Side-chain changes in a minibinder against an HU domain-containing protein

The target, an HU domain-containing protein from a Candidatus Aminicenantes bacterium, is represented by this sequence: MAEEVNAIRAYTPRVEQGKTVEIEDVAALIAGRTTFNGGAVVNLIWELRESITFYALAGRPVHLKGLGTFSPRIDKDGVFSLNYRPDKWLKSELNVKSKFKGNVVNKDMIGQPVTEMIKRWNQEHPDDTIKIKKK

The starting binder has 81 residues: DVERAYREYQRASDAKFPIMQEYLDAIFPSLDAAGKNEEGMATPAEVADYNSRAQILFGASRRARDRYYAALRELERRQNQ

Predicted starting complex, target first:
């Protein structure tokens, strides 16, 4: 018997991930937009990684203006990790209408309630419908 | 001395950090609270100046890091005897 979570999982909007961009592709893009060569860009990226690691090992967050903040975290088992918080500008840029060029799966479900997802599930799975919950 | 090597590494890391931010500011011209980078394009002279300063500071940081990790390896070697 299908459940509400089945419809949510199937019809929640999501970004369809494209091919991963690698450091060399990023460096080439930046070099093509600036007078910096690709080698200088790669070297900068490696130095940023080293600095973020150094300060994290010292318990210190790193704020890179224009990118965000990297902060060390520890869990209940003593395992360290890094938390990344994007700068406000990055979030704003992603949400400027017409700038997103990727693919969104279930785009027509943006802003729709779960009941619309259930309705679509029942239309597409007539032999395994989600029943209305009792009150 | 591991402690002295660590402090030197810390100082070199602190010294190189502002030039990394300068590089990012030269790449991200549309993001400045004051709007100073609206035109954003580094000239060839500015790039040459950046590369010269970066070479000095990144080099100093690498050498300090190498010295610190060498000190750590030696301490660990002695403790495992």
């Amino acid at each position: 018997m299908a459940e509400e979570v089945n419809a949510i999982r199937a019809y929640t909007p999501r970004v369809e991930q494209g091919k991963t961009v690698e450091i060399e592709d990023v460096a080439a893009l930046i070099a093509g937009r600036t007078t910096f060569n690709g080698g200088a860009v790669v070297n900068l990226i490696w130095e940023l990684r080293e600095s973020i690691t150094f300060y994290a090992l010292a318990g210190r967050p790193v704020h890179l203006k224009g990118l965000g903040t990297f902060s060390p975290r520890i869990d209940k088992d003593g395992v360290f990790s890094l938390n990344y918080r994007p700068d406000k500008w990055l979030k704003s840029e992603l949400n400027v209408k017409s700038k997103f060029k990727g693919n969104v799966v279930n785009k027509d479900m943006i802003g729709q309630p779960v009941t619309e997802m259930i309705k679509r599930w029942n239309q597409e799975h007539p032999d395994d419908t989600i029943k209305i919950k009792k009150k | 001395d591991v402690e002295r090597a660590y402090r030197e590494y810390q100082r070199a890391s602190d010294a190189k950090f502002p030039i990394m931010q300068e590089y990012l500011d030269a790449i991200f011209p549309s993001l400045d609270a004051a709007g100073k980078n609206e035109e954003g394009m580094a000239t060839p002279a500015e790039v040459a100046d950046y590369n010269s300063r970066a070479q000095i500071l990144f080099g100093a940081s690498r050498r300090a890091r190498d010295r610190y990790y060498a000190a750590l390896r030696e301490l660990e070697r002695r403790q495992n005897q």

The target site is mostly helical. It combines nonpolar side chains (Phe36, Leu44, Leu48, Phe54 and, on a strand, Leu64) with the acidic Glu47 and Glu50. The binder covers it chiefly with its first helix, assisted by a loop and the second helix. All structures and binding effects described here are computed, not measured. Each design changes the running best, initially the starting binder.

1. Binding-wise, the Gln10→Lys/Tyr23→His/Leu31→Ile variant is predicted to be severely impaired. The original residues, all on the first helix, meet target Phe54, the target's Phe36, Val41 and Leu44 patch, and target Trp89, respectively. The variant cannot be placed reliably on the target, and no one change can be blamed. All are discarded.

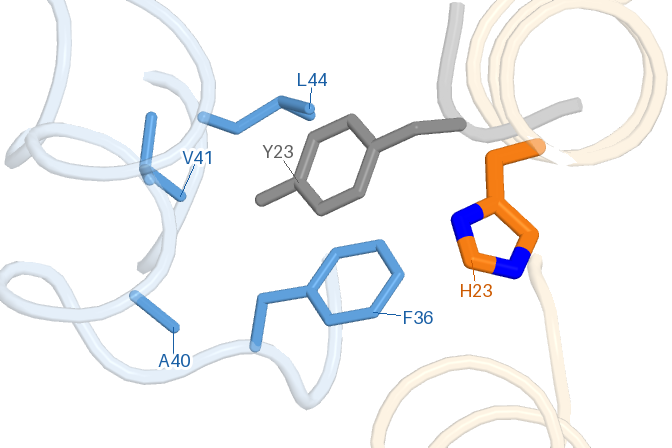
Binder Tyr23→His, with the old side chain gray, the new one orange, and target Phe36, Val41 and Leu44 blue. Dashes in these pictures mark polar contacts in a single prediction; the discussion ignores those that don't recur across predictions.

2. Leu31→Lys is worth a look, because it greatly impairs predicted binding. The leucine rests against target Trp89, whereas the lysine variant yields no dependable complex. A charge is probably unwelcome at this nonpolar contact, and the starting binder remains the running best.

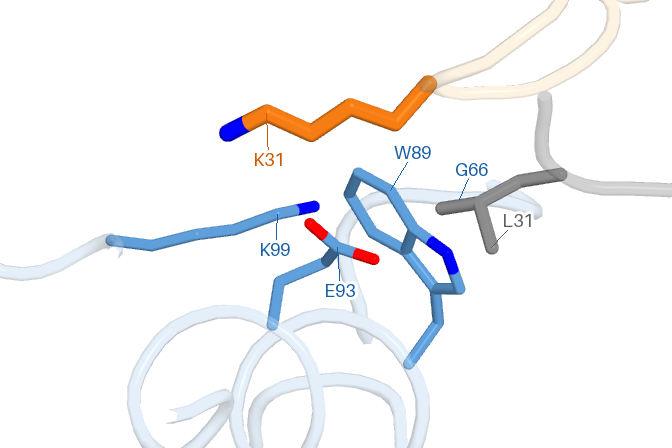
Binder Leu31→Lys, overlaid on the earlier pose, near target Gly66 and Trp89.

3. For Ser61→Asn, computed binding to the target is higher. On the second helix, serine grazes target Glu50, and asparagine also brushes Glu47. Binder Lys16 gains a hydrogen bond to the backbone of target Glu47, while binder Met20 loses target Ser51. The benefit may therefore be indirect. This design becomes the running best.

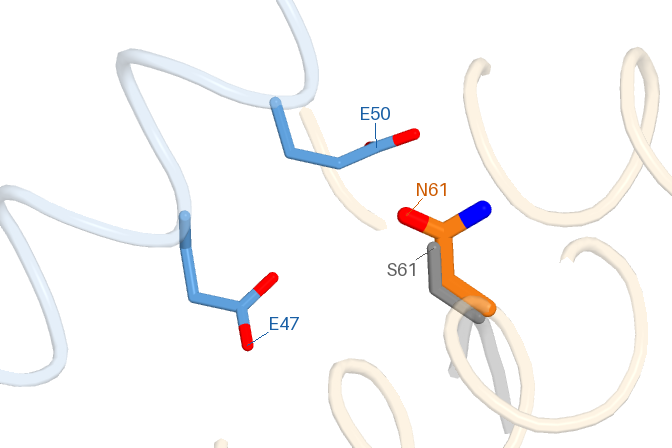
Binder Ser61→Asn beside target Glu47 and Glu50.

4. In binding terms, the Gln21→Phe variant is predicted to be impaired. This first-helix glutamine lies against target Lys65 and hydrogen-bonds to its backbone. Phenylalanine cannot make that bond and instead meets target Leu64, which binder Leu24 ceases to contact. The ring apparently fails to repay these losses, so glutamine stays.

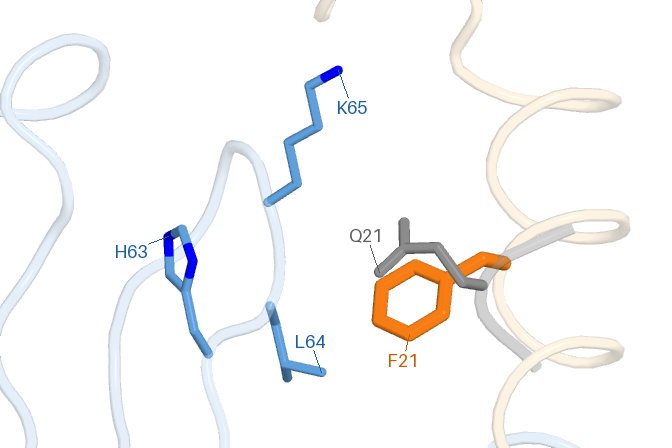
Binder Gln21→Phe with target His63, Leu64 and Lys65.

5. Leu24→Phe/Ala26→Leu/Ala42→Gln merits a look, because it hardly moves predicted binding. On the first helix, position 24 extends its reach from target Leu64 to Leu44, Leu48 and Leu67, while position 26 loosens against target Phe36. Loop position 42 keeps its backbone hydrogen bond to target Thr35 and adds contact with Thr34. The broader contact brings no net gain, and nothing is kept.

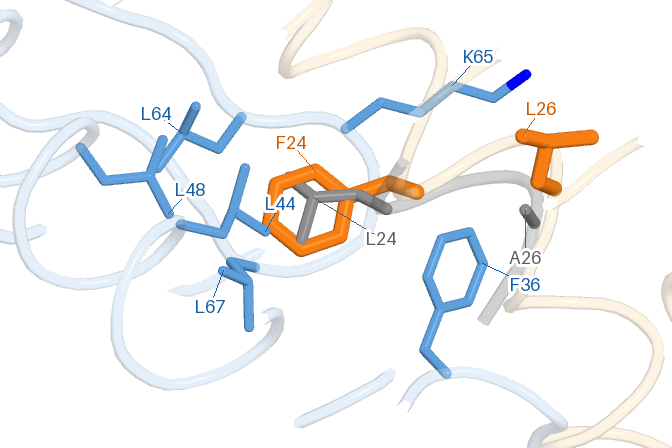
Binder Leu24→Phe/Ala26→Leu among target Phe36, Leu44, Leu48, Leu64 and Leu67.

6. For Leu31→Thr/Gly35→Thr/Phe58→Arg, predicted binding is far lower. Beforehand, binder Leu31 touches target Gly66 and Trp89, binder Gly35 has no lasting partner, and second-helix Phe58 leans on target Glu47. No credible complex emerges afterwards. Losing hydrophobic side chains is a plausible cause, though the effects cannot be separated. The set is dropped.

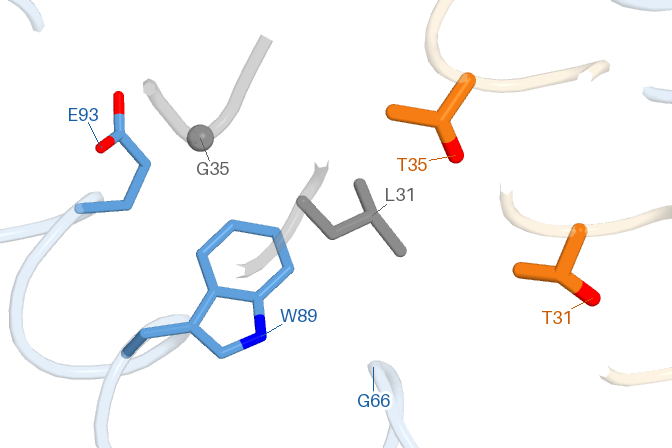
Binder Leu31→Thr/Gly35→Thr, overlaid on the earlier pose, near target Gly66, Trp89 and Glu93.

7. Binding-wise, the Met20→Glu variant is modelled as greatly impaired. From the first helix, methionine lies across target Leu44, Glu47 and Leu48. Glutamate would put a negative charge beside leucines and another acid, which probably explains why the variant has no reliable bound arrangement. Methionine is retained.

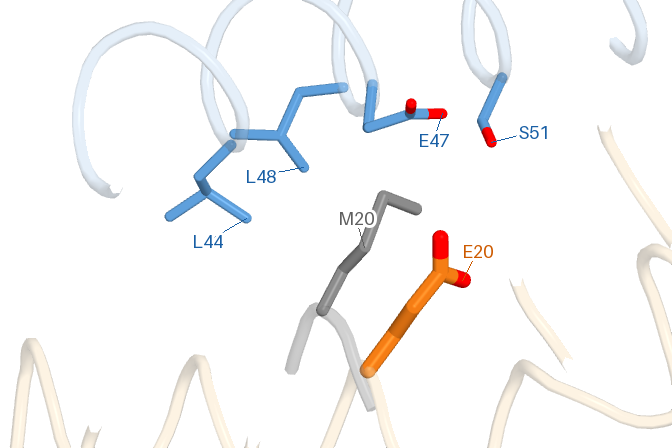
Binder Met20→Glu, overlaid on the earlier pose, with target Leu44, Glu47 and Leu48.

8. Leu31→Phe is worth noting, because it leaves predicted binding about level. The ring meets target Gly66 and Trp89, as leucine does. Set beside the lysine result, this suggests that nonpolar character matters more here than exact shape. The running best keeps leucine.

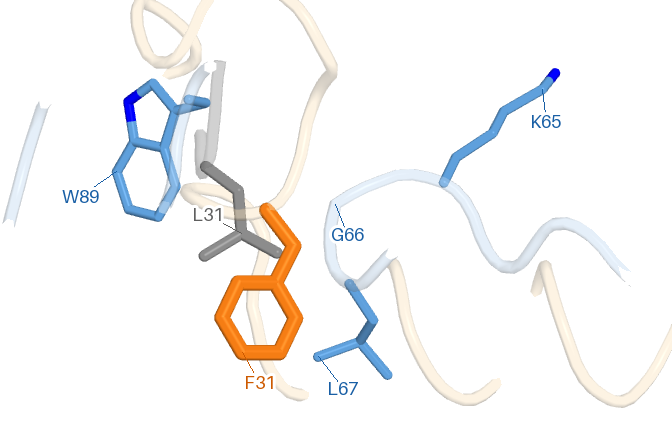
Binder Leu31→Phe beside target Gly66 and Trp89.

9. For Val47→Phe, computed binding is steady. This second-helix valine contacts target Thr35 and Phe36, and phenylalanine keeps only the latter. Binder Tyr50 loses target Phe36 while binder Met41 gains target Thr34, so contacts seem merely redistributed. The change is not adopted.

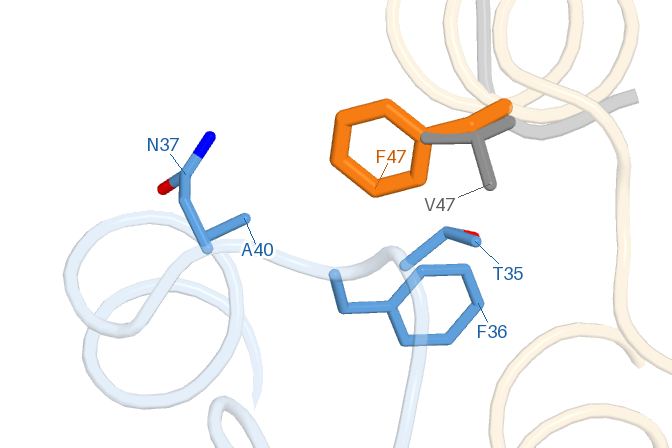
Binder Val47→Phe near target Thr35 and Phe36.

10. In predicted binding, the Met20→Leu variant is essentially unchanged. Leucine holds target Glu47 and Leu48 but gives up Leu44. Unlike glutamate, it keeps the position hydrophobic, which appears sufficient. Methionine stays in the running best.

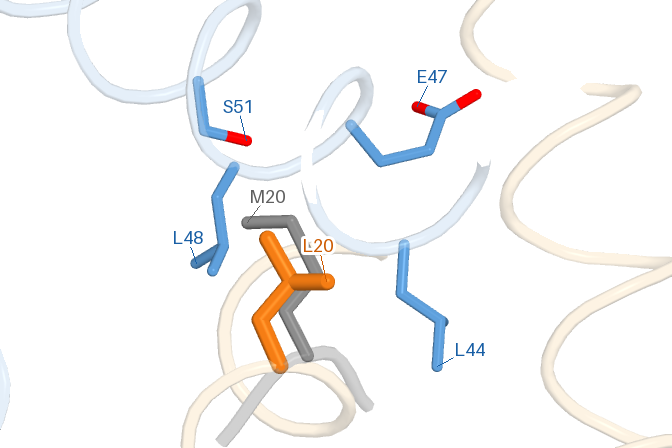
Binder Met20→Leu with target Leu44, Glu47 and Leu48.

11. Lys16→Glu deserves a look, because it sharply impairs modelled binding. This first-helix lysine forms salt bridges with target Glu47 and Glu50, and hydrogen bonds to target Ser51 and the Glu47 backbone. Reversing its charge likely turns attraction into repulsion. The variant gives no trustworthy complex and is rejected.

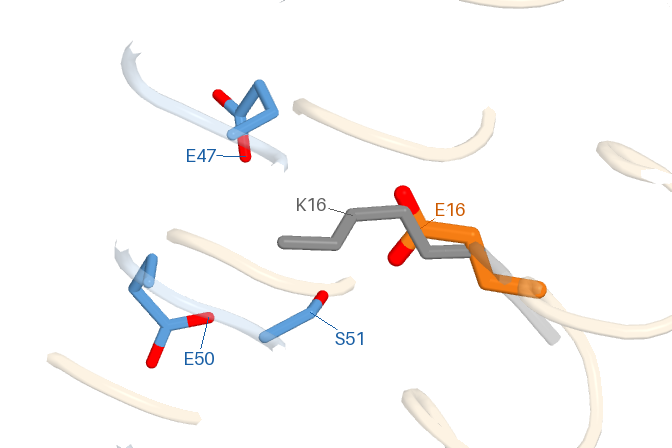
Binder Lys16→Glu, overlaid on the earlier pose, with target Glu47, Glu50 and Ser51.

12. For Ser13→Ala, predicted binding holds steady. Either residue sits on the first helix against target Phe54 and makes a backbone hydrogen bond to target Tyr55. The hydroxyl thus seems dispensable, although serine is carried forward.

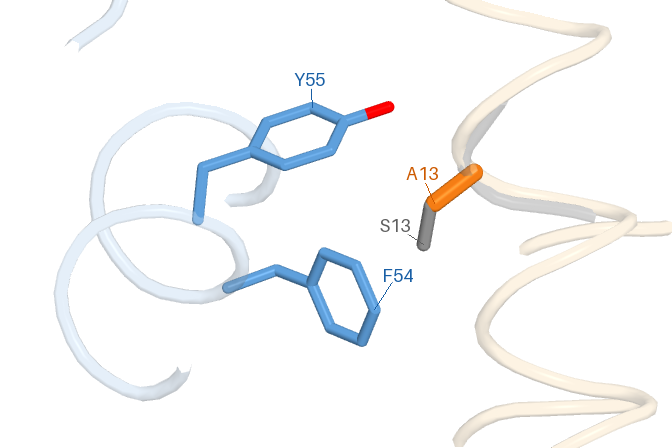
Binder Ser13→Ala beside target Phe54 and Tyr55.

13. Binding-wise, the Leu24→Thr variant is predicted to be heavily impaired. Leucine contacts target Leu64, while the threonine variant's placement is uncertain. Since phenylalanine is tolerated in design 5, threonine may be too short and polar, and it also suits a helix less well. Leucine remains.

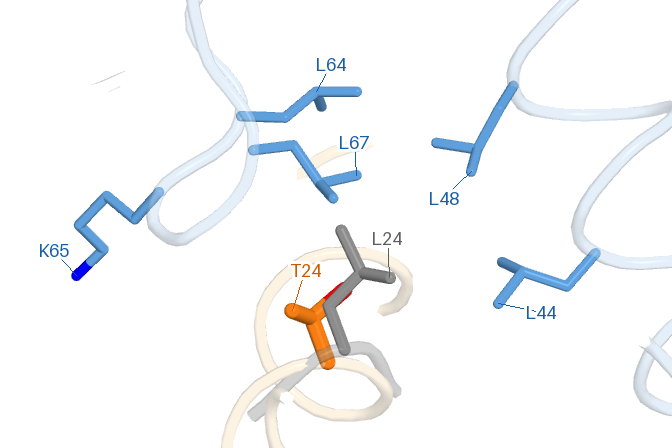
Binder Leu24→Thr, overlaid on the earlier pose, among target Leu44, Leu48 and Leu64.

14. Gln10→Glu/Pro29→Arg/Tyr50→Leu is worth a look, because it improves predicted binding. Positions 10 and 50 still meet target Phe54 and Phe36, respectively, and position 29 still lacks a stable partner, so their own contacts do not explain the gain. Elsewhere, binder Met20, Ser30 and Leu31 pick up target Ser51, Thr34 and Ile30, in that order. Removing a proline may let the first helix settle differently, but no change is tested alone. This becomes the running best.

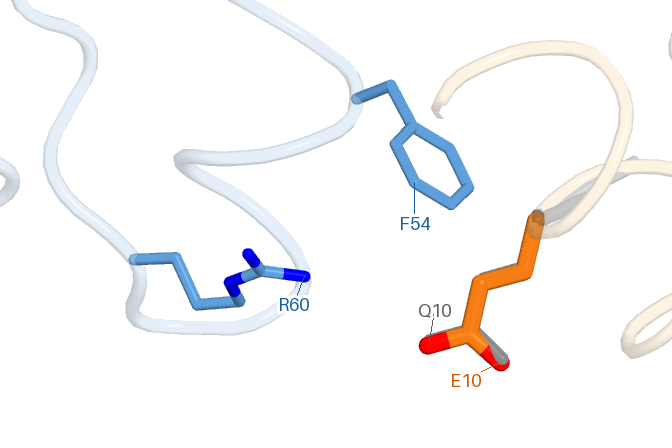
Binder Gln10→Glu near target Phe54 and Arg60.

15. For Tyr6→Trp/Phe28→Leu/Tyr69→Arg, expected binding is about the same. On the first helix, tryptophan adds target Leu57 and Ala58 to the Phe54 contact, while position 28 keeps target Gly66 but loses Leu67. Second-helix position 69 no longer skims target Leu57. Binder Glu10 gains a salt bridge with target Arg60, but binder Leu24 parts from target Leu44, Leu48 and Leu64. Gains and losses may cancel, and the set is left behind.

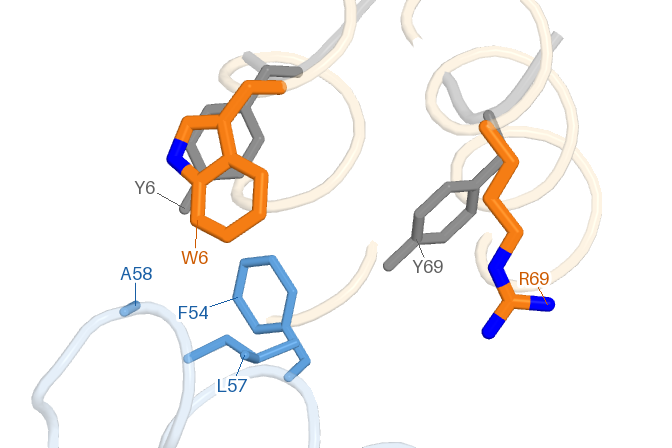
Binder Tyr6→Trp/Tyr69→Arg with target Phe54, Leu57 and Ala58.

16. In computed binding, the Asp25→Leu variant is roughly unchanged. This first-helix aspartate only brushes target Lys65, whereas leucine settles against it. That gain is perhaps offset as binder Leu24 loses target Leu44 and Leu64, and binder Ala26 loses target Phe36. Aspartate is kept.

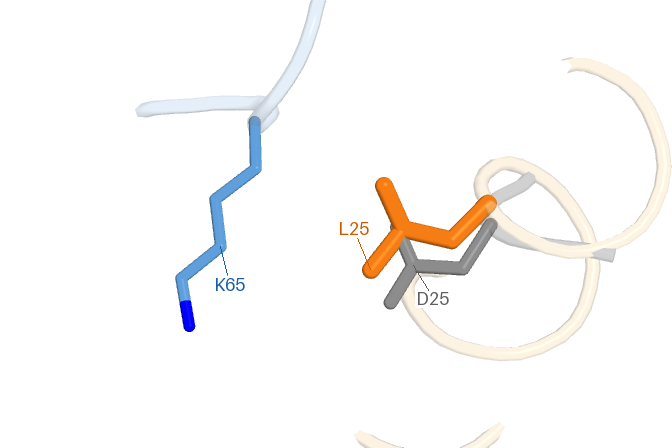
Binder Asp25→Leu beside target Lys65.

17. Phe28→Ile/Leu31→Met/Phe58→Tyr merits attention, because it scarcely shifts predicted binding. Isoleucine trades firm contact with target Gly66 and Leu67 for a glancing approach to Lys65 and Gly66. Methionine keeps target Ile30, Arg33 and Thr34 and adds Leu29, while tyrosine keeps target Glu47 and adds Asn43. Binder Met20 and Leu24 shed some contacts, possibly evening the balance. The running best stands.

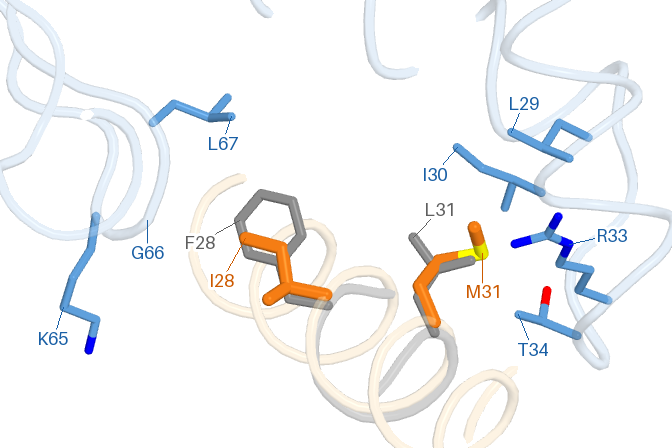
Binder Phe28→Ile/Leu31→Met among target Leu29, Ile30, Arg33, Gly66 and Leu67.

The overall best is design 14, which carries Gln10→Glu/Pro29→Arg/Tyr50→Leu/Ser61→Asn. Its interface is modelled with confidence, and it is predicted to bind far better than the start. Its sequence is: DVERAYREYERASDAKFPIMQEYLDAIFRSLDAAGKNEEGMATPAEVADLNSRAQILFGANRRARDRYYAALRELERRQNQ

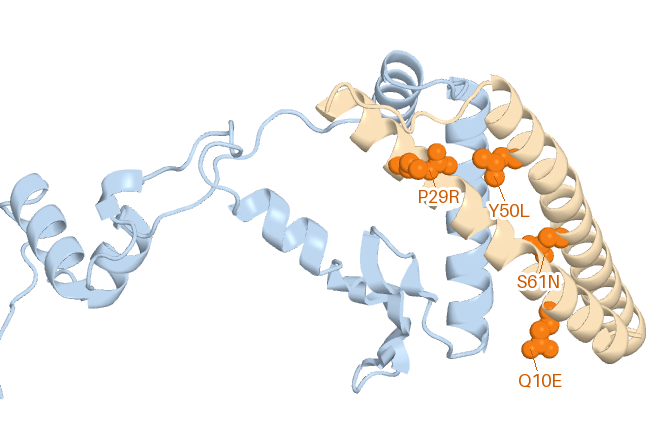
The whole final complex, with the target pale blue, the binder pale orange and side chains that differ from the start as orange spheres.

The predictions favor a binder whose first helix presents a hydrophobic face flanked by specific polar contacts. That face takes methionine or leucine at 20, a large nonpolar residue at 24, and leucine at 31, where phenylalanine or, alongside other changes, methionine also serves. Binder Lys16 supplies positive charge to the acidic patch around target Glu47, and binder Gln21 hydrogen-bonds to the backbone of target Lys65. In the final model, binder Phe17, Tyr23 and Ile27 extend the nonpolar face and binder Arg62 and Arg65 pair with target Glu47 and Glu50, though none is tested alone.

The predictions also favor binder Asn61 and, as a group, Glu10, Arg29 and Leu50. They argue against glutamate at binder positions 16 or 20, lysine at 31, threonine at 24 and, less strongly, phenylalanine at 21. Simply enlarging side chains that already make nonpolar contacts brings no predicted gain in these designs.